Side-chain changes in a minibinder against a carboxymuconolactone decarboxylase-like protein

The target was a carboxymuconolactone decarboxylase-like domain-containing protein from Streptosporangiaceae.

Target sequence: MSRLRLFETGELNARQWAIHERLTTGRRVGRTPYPIVDDEGRLLGPTNAWLLSPAIGEAFELLGGAIRFDLSVSHRIREIVTLQVAQHRDSPYELYAHRLTAPGAGLSETELEDLCAGRDPGLTDEREQVAYTVTRALIDSGDLGDDAYEQAVAVLGAQGLFEITVLVGWYQLTATQLAVFGVEPPHAR

Starting binder sequence: SEVTSKRLKPNVYRQQNEDFKSYLVVDKKGKVNGLYLILRSGESMDLSAEIKDGKVYIRREDGSPVDVPEEILEDVKKVVKLHVEEVKRENQ

Predicted starting complex, target first:
Amino acid sequence: MSRLRLFETGELNARQWAIHERLTTGRRVGRTPYPIVDDEGRLLGPTNAWLLSPAIGEAFELLGGAIRFDLSVSHRIREIVTLQVAQHRDSPYELYAHRLTAPGAGLSETELEDLCAGRDPGLTDEREQVAYTVTRALIDSGDLGDDAYEQAVAVLGAQGLFEITVLVGWYQLTATQLAVFGVEPPHAR
Amino acid sequence: SEVTSKRLKPNVYRQQNEDFKSYLVVDKKGKVNGLYLILRSGESMDLSAEIKDGKVYIRREDGSPVDVPEEILEDVKKVVKLHVEEVKRENQ
């Protein structure tokens, strides 16, 4: 049961409207396989809570956009990392959303089921294998040993490694917010 | 530059040109419930606005003057007046 009521569009102030418009008319439109708003225009998922603190919500919209559309790591890597975090946190909403986006990234049904179950998906691409391993280490301990760091930089570059740390941190933060505010999938599947 | 305006909801307008973007929230009686300004620099501010004797007054939440280029401020005042008058006419 949600602990935070959905903001009615009629009660939004001007700064909250700026966030709402960026989310509903920007790059996300037509590129997400799940609804961003309900039939009344109320923000669904984690973004409803962003309206509580508009300065932070505005920054989150910008960062979230960069994470979804502007990373150097592949779409497959983004989904692999995100699903590992979602599975680790057992986040109903993150699993719901990324089960829907994963096929568009090119994840197979088997890879998706393995990732959602916490199993190794048997990745054959070296960059994806390193991204998976880095993500496991960050989830398990919050850091990398020297050898793992050197391998990550050698395979992904410093930029790719940085982006994975952002993905892990962002989706753990999001999972925490979803849990605290009791955010559930729009459909129970 | 020319300011374009879009009515997002009956009580909400977004205005912009290459220098700024603003969001205006107005109730059915023409009271400004919110004005949010975003400059090209990325700087943003929460503002209040009211119209007295046909003149638009814009202030920060604490009542201090707005430190915004004169051209931008005048453009914002024009669109606030236009939309407040429009809402008032629609709800007479």

All structures and outcomes described here were predicted computationally, and none was verified by measurement.

1. The starting binder served as the first template, and changing L to N at position 8 appeared detrimental to predicted binding. L8, on the binder's first strand, had only grazed target W17 and E21, yet with asparagine the binder could not be placed reliably on the target. A nonpolar side chain may matter here even when its contact is light.

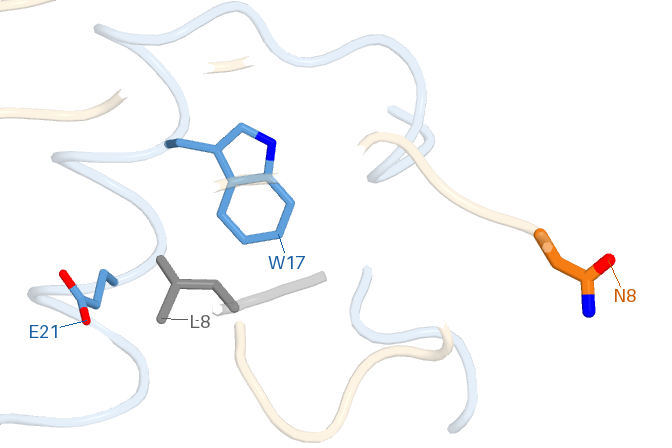
L to N at position 8, overlaid on the template's pose, with the old side chain in gray, the new one in orange and target W17 and E21 in blue. Only one of the repeated predictions is pictured each time, with dashes for its possible hydrogen bonds; the discussion ignores those that don't recur across predictions.

2. According to the model, Y to I at position 36 compromised binding. On the binder's fourth strand, Y36 had rested against target A14, R15 and A18 and formed hydrogen bonds with R15 and E58. The new design had no dependable binding mode, plausibly because isoleucine is shorter and has no hydroxyl for those bonds.

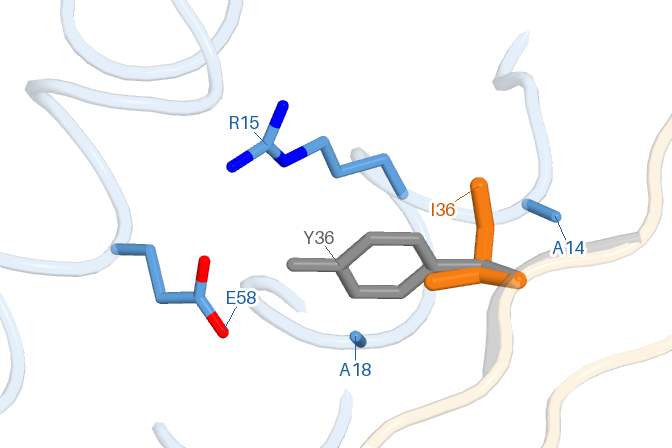
Y to I at position 36, overlaid on the template's pose, with target A14, R15, A18 and E58.

3. As a result of changing Y to W at position 36, predicted affinity decreased. Tryptophan kept an aromatic ring, but the binder's placement was again uncertain. Aromatic character alone thus seemed insufficient: the bulkier indole probably could not reproduce tyrosine's hydrogen bonds to target R15 and E58.

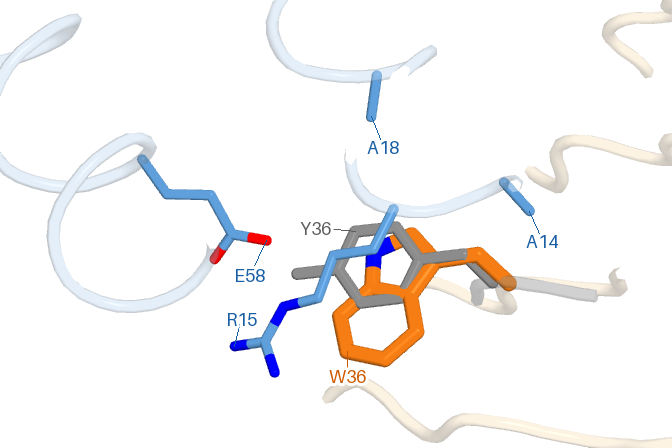
Y to W at position 36, with target A14, R15, A18 and E58.

4. In a word, the prediction for L to K at position 8 was worse. Leucine's light contact with target W17 and E21 gave way to a complex that could not be modelled with confidence. Lysine might in principle pair with E21, but any such attraction apparently did not make up for losing the leucine.

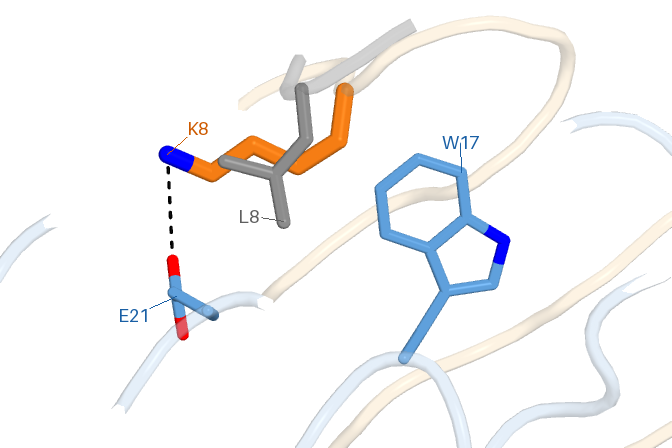
L to K at position 8, near target W17 and E21.

5. With Y to H at position 23, computed affinity was diminished relative to the template. Y23, on the binder's third strand, had lain against target A14, W17, A18 and E21 and was hydrogen-bonded to E21. The histidine design found no convincing position on the target. Its smaller, more polar ring would probably cover less of this helix face and fall short of E21.

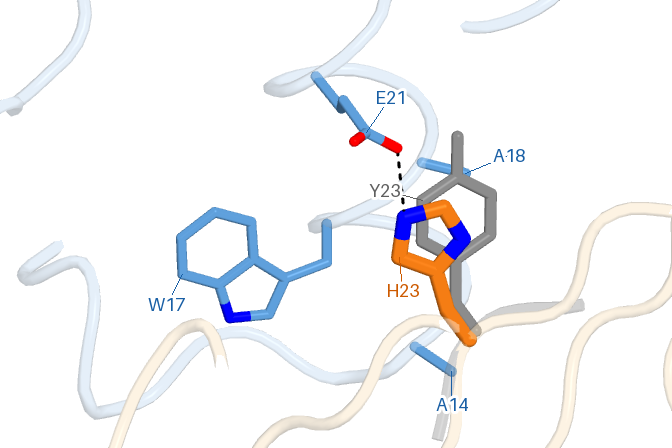
Y to H at position 23, with target A14, W17, A18 and E21.

6. The design with I to W at position 38 was expected to bind less avidly than the template. I38, on the binder's fourth strand, had just brushed target A18, and with tryptophan no reliable complex emerged. A light contact need not mean spare room, and the large ring may have crowded the target helix or neighbouring binder side chains.

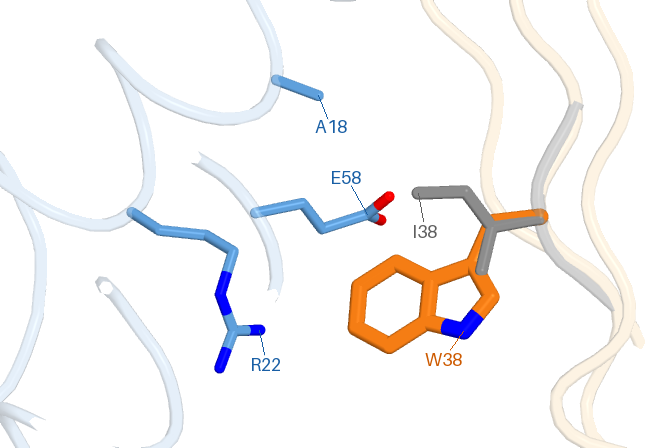
I to W at position 38, overlaid on the template's pose, with target A18, R22 and E58.

7. Changing D to E at position 46 appeared beneficial to predicted binding. D46, on the binder's fifth strand, had formed a salt bridge with target R15. Glutamate kept that bridge and also packed against the arginine, so its extra methylene probably gave a better reach with the same charge. This design became the template.

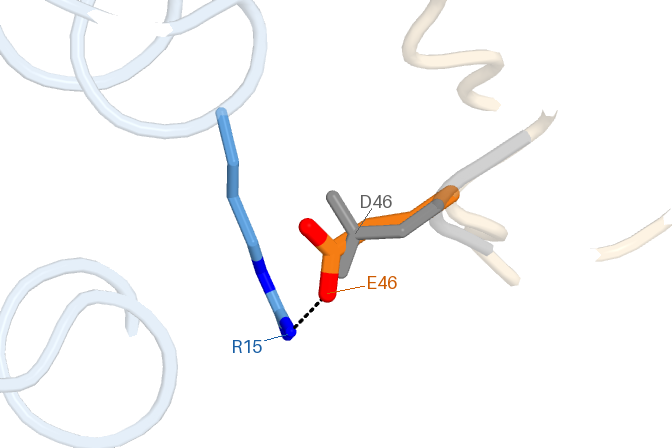
D to E at position 46, with target R15.

8. In the model, L to E at position 8 severely compromised binding. In the new template, binder L8 packed against target E21, whereas the glutamate design could not be positioned reliably. Repulsion from E21 may have contributed. Since neutral asparagine and positive lysine had also fared worse, however, the common cause was more likely the loss of a hydrophobic side chain.

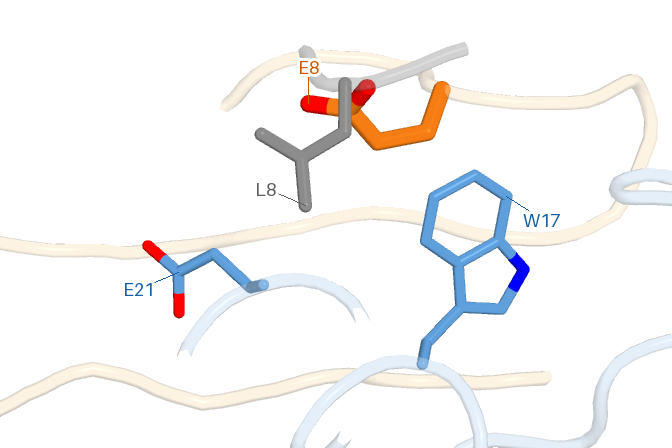
L to E at position 8, near target W17 and E21.

9. After K to R at position 78, predicted affinity held about level. This position lay on the binder's helix, where neither residue made lasting contact with the target. Exchanging one positive side chain for another there would be expected to matter little, and the template kept K78.

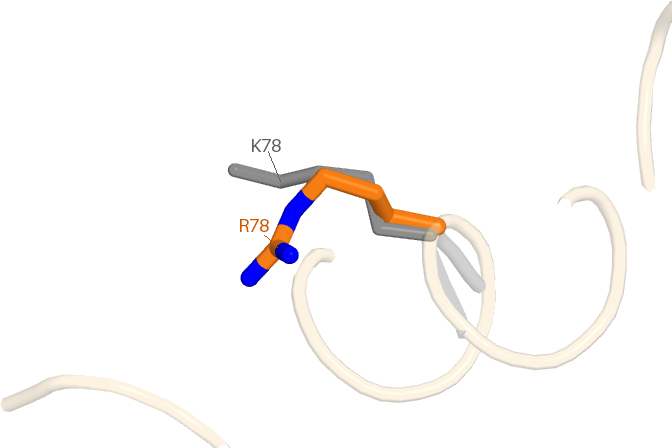
K to R at position 78, with no target residue near enough to be shown.

10. Summed up briefly, the prediction for K to A at position 9 was far better. Both residues packed against target W17 from the binder's first strand, so the contacts alone did not explain the gain. One possibility is that a methyl group fitted against the indole more easily than a long, flexible, charged chain. The design became the template, now carrying A9 and E46.

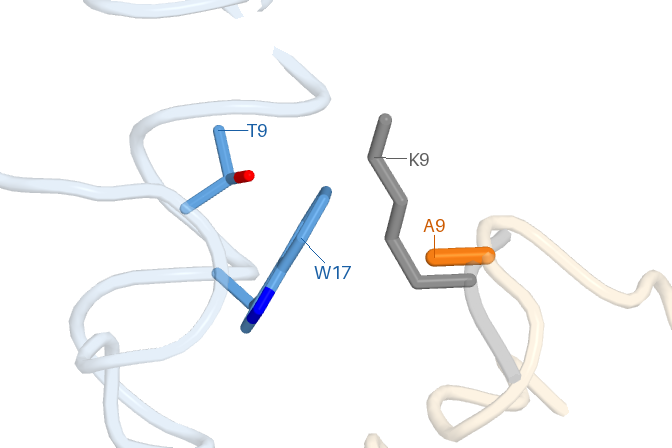
K to A at position 9, with target T9 and W17.

11. With Y to V at position 23, computed affinity fell far below that of the template. Tyrosine had covered target A14, W17, A18 and E21, while valine left the binding mode unresolved. Valine suits a strand but offers neither a broad ring nor a hydrogen bond to E21. Together with the histidine result, this suggested that the site needed tyrosine's reach.

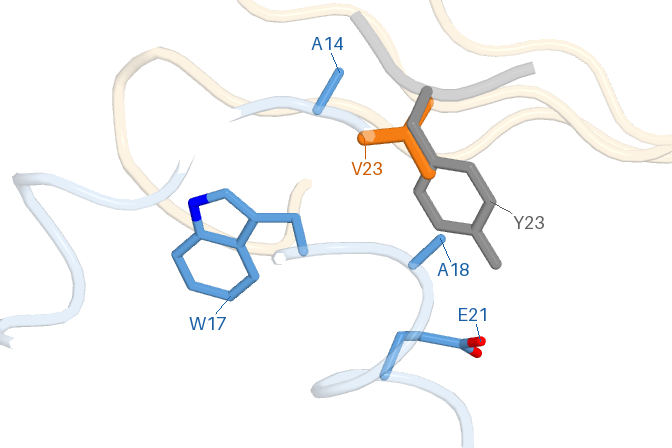
Y to V at position 23, with target A14, W17, A18 and E21.

12. The design with G to F at position 34 was expected to bind far less avidly than the template. G34, on the binder's fourth strand, had made only glancing contact with target A14, and phenylalanine yielded no trustworthy placement. Glycine has no side chain, so a ring here may have obstructed the target's approach or strained the binder's own fold.

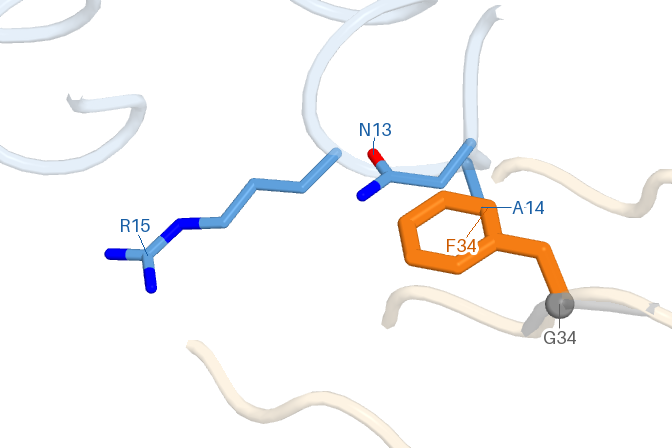
G to F at position 34, overlaid on the template's pose, with target N13, A14 and R15.

13. Changing V to A at position 12 appeared favorable for predicted binding. Alanine, on the binder's second strand, packed against target W17 as valine had, and the neighbouring binder residue N11 gained a hydrogen bond to the backbone of target G10. The smaller side chain may have let the adjoining loop settle closer. This design became the template, adding A12 to A9 and E46.

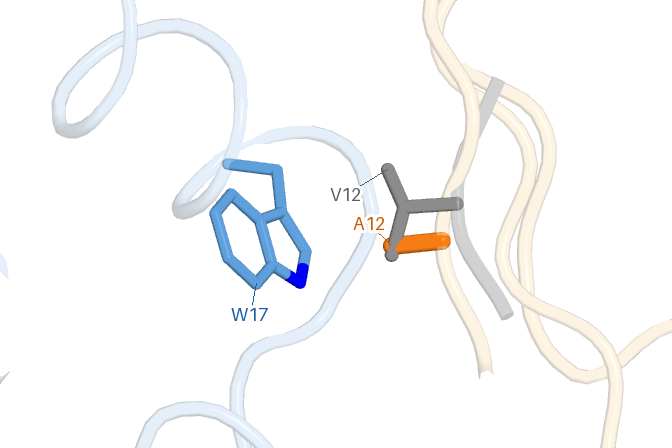
V to A at position 12, with target W17.

14. By the model's account, Y to M at position 36 weakened binding. Methionine still lay against target A14 and R15, but lost tyrosine's packing with A18 and E58 and its hydrogen bonds to R15 and E58. Binder L8 also lost its packing against target E21. As with isoleucine and tryptophan, the likely shortfall was the lack of a ring bearing a well-placed hydroxyl.

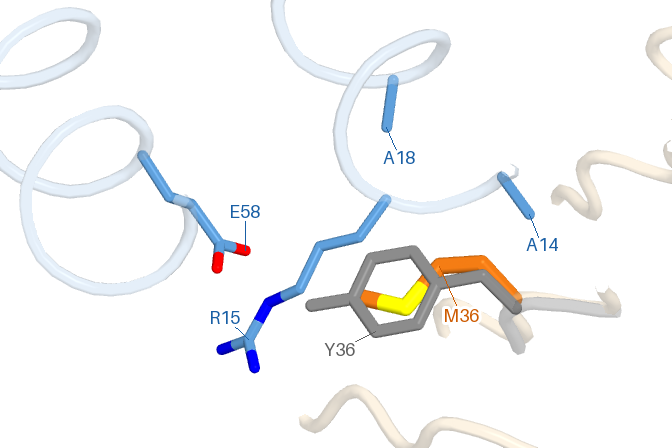
Y to M at position 36, with target A14, R15, A18 and E58.

15. As a result of changing L to N at position 35, predicted affinity dropped. Both residues, on the binder's fourth strand, scarcely reached target A14, so the contacts gave no explanation. Asparagine is more polar than leucine and less suited to strands, and it may have unsettled the sheet beside binder Y36.

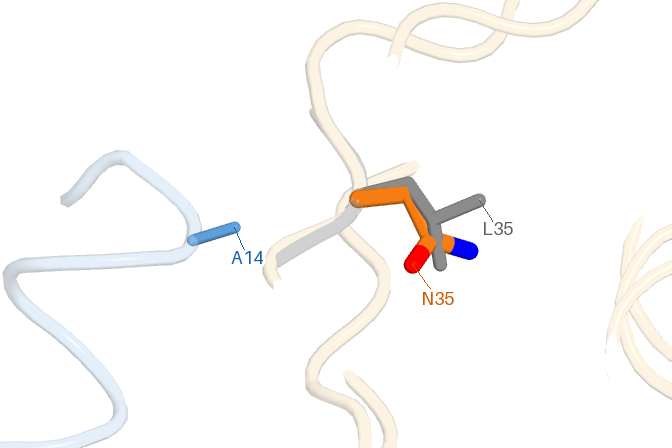
L to N at position 35, near target A14.

16. Put briefly, the prediction for A to M at position 9 was far worse. Methionine kept the packing against target W17 and added contact with target T9, showing that an added contact need not help. Because uncharged methionine and charged lysine both fared much worse than alanine, size seemed the likelier problem at this first-strand position.

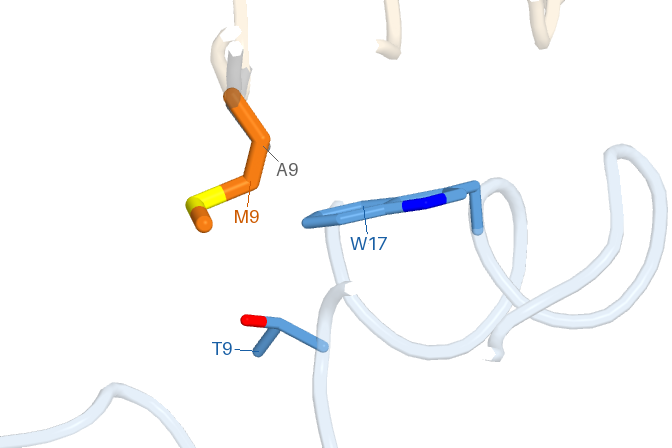
A to M at position 9, with target T9 and W17.

17. With I to V at position 51, the template's computed affinity was roughly retained. Neither residue, on the binder's fifth strand, touched the target consistently. Both are hydrophobic and branched at the beta carbon, which probably made the exchange easy to tolerate. The template kept I51.

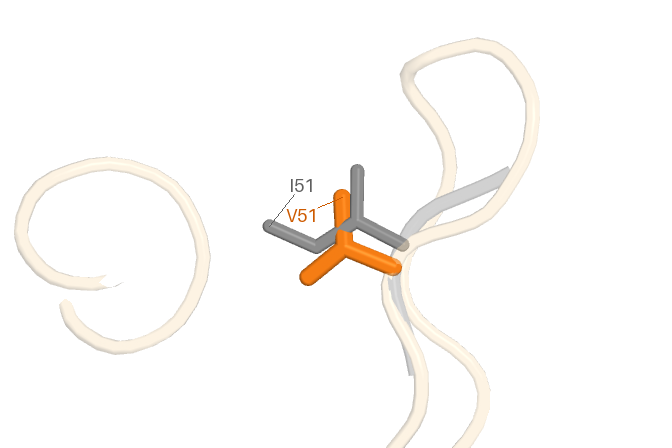
I to V at position 51, with no target residue close enough to appear.

18. The design with E to K at position 46 was expected to bind far less avidly than the template. Glutamate had packed against target R15 and formed a salt bridge with it, whereas lysine gave no well-defined complex. Reversing the charge presumably turned attraction into repulsion, consistent with both acidic residues having formed the bridge.

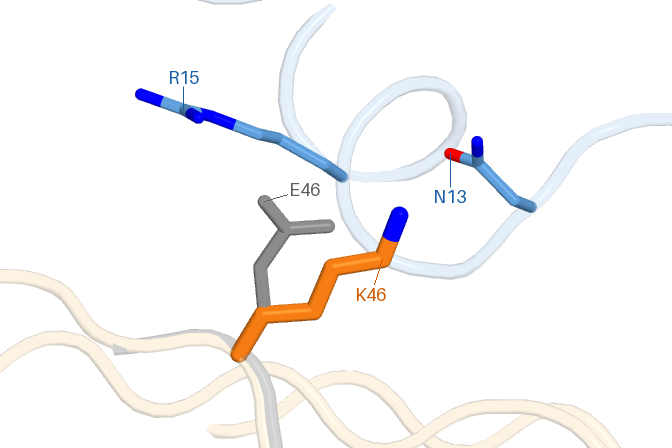
E to K at position 46, overlaid on the template's pose, with target N13 and R15.

The best design overall was design 13, which combined D to E at position 46, K to A at position 9 and V to A at position 12. It was predicted to bind far better than the starting binder, and its interface was modelled with confidence.

Final binder sequence: SEVTSKRLAPNAYRQQNEDFKSYLVVDKKGKVNGLYLILRSGESMELSAEIKDGKVYIRREDGSPVDVPEEILEDVKKVVKLHVEEVKRENQ

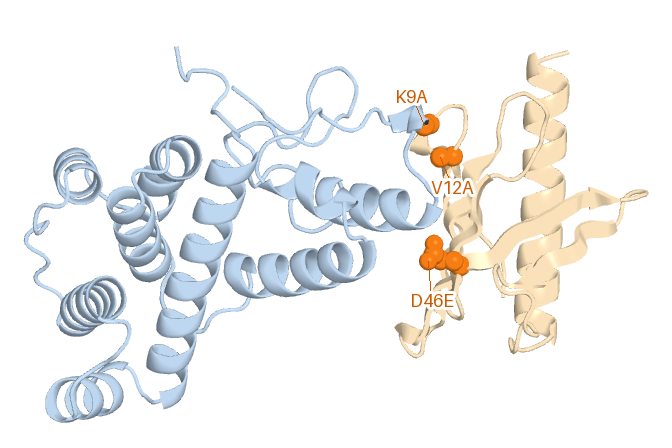
The whole final complex, with the target in pale blue, the binder in pale orange and the changed binder side chains A9, A12 and E46 as orange spheres.

For this target, the predictions favored a sheet laid against the helix bearing target A14, R15, W17, A18 and E21, with tyrosines at binder positions 23 and 36 carrying the interface. Y23 covered the helix face and hydrogen-bonded to target E21, while Y36 combined packing with hydrogen bonds to target R15 and E58. Every replacement tried at either position, aromatic or aliphatic, lowered predicted affinity.

Around target W17, the predictions favored small side chains, with alanine at binder positions 9 and 12, alongside a hydrophobic leucine at position 8. Opposite target R15 they favored an acid at binder position 46, glutamate more than aspartate. Binder R14 formed a salt bridge with target E21, binder V25 lay against target N13 and A14, and binder N11 bonded to the backbone of target G10, although none of these positions was varied. Binder K21 sat near the like charge of target R22, a possible liability that also went untested.

The predictions disfavored polar or charged residues at binder position 8, long side chains at 9, bulky rings at 34 and 38, asparagine at 35 and a positive charge at 46. Conservative changes at positions 51 and 78, outside the interface, made little predicted difference.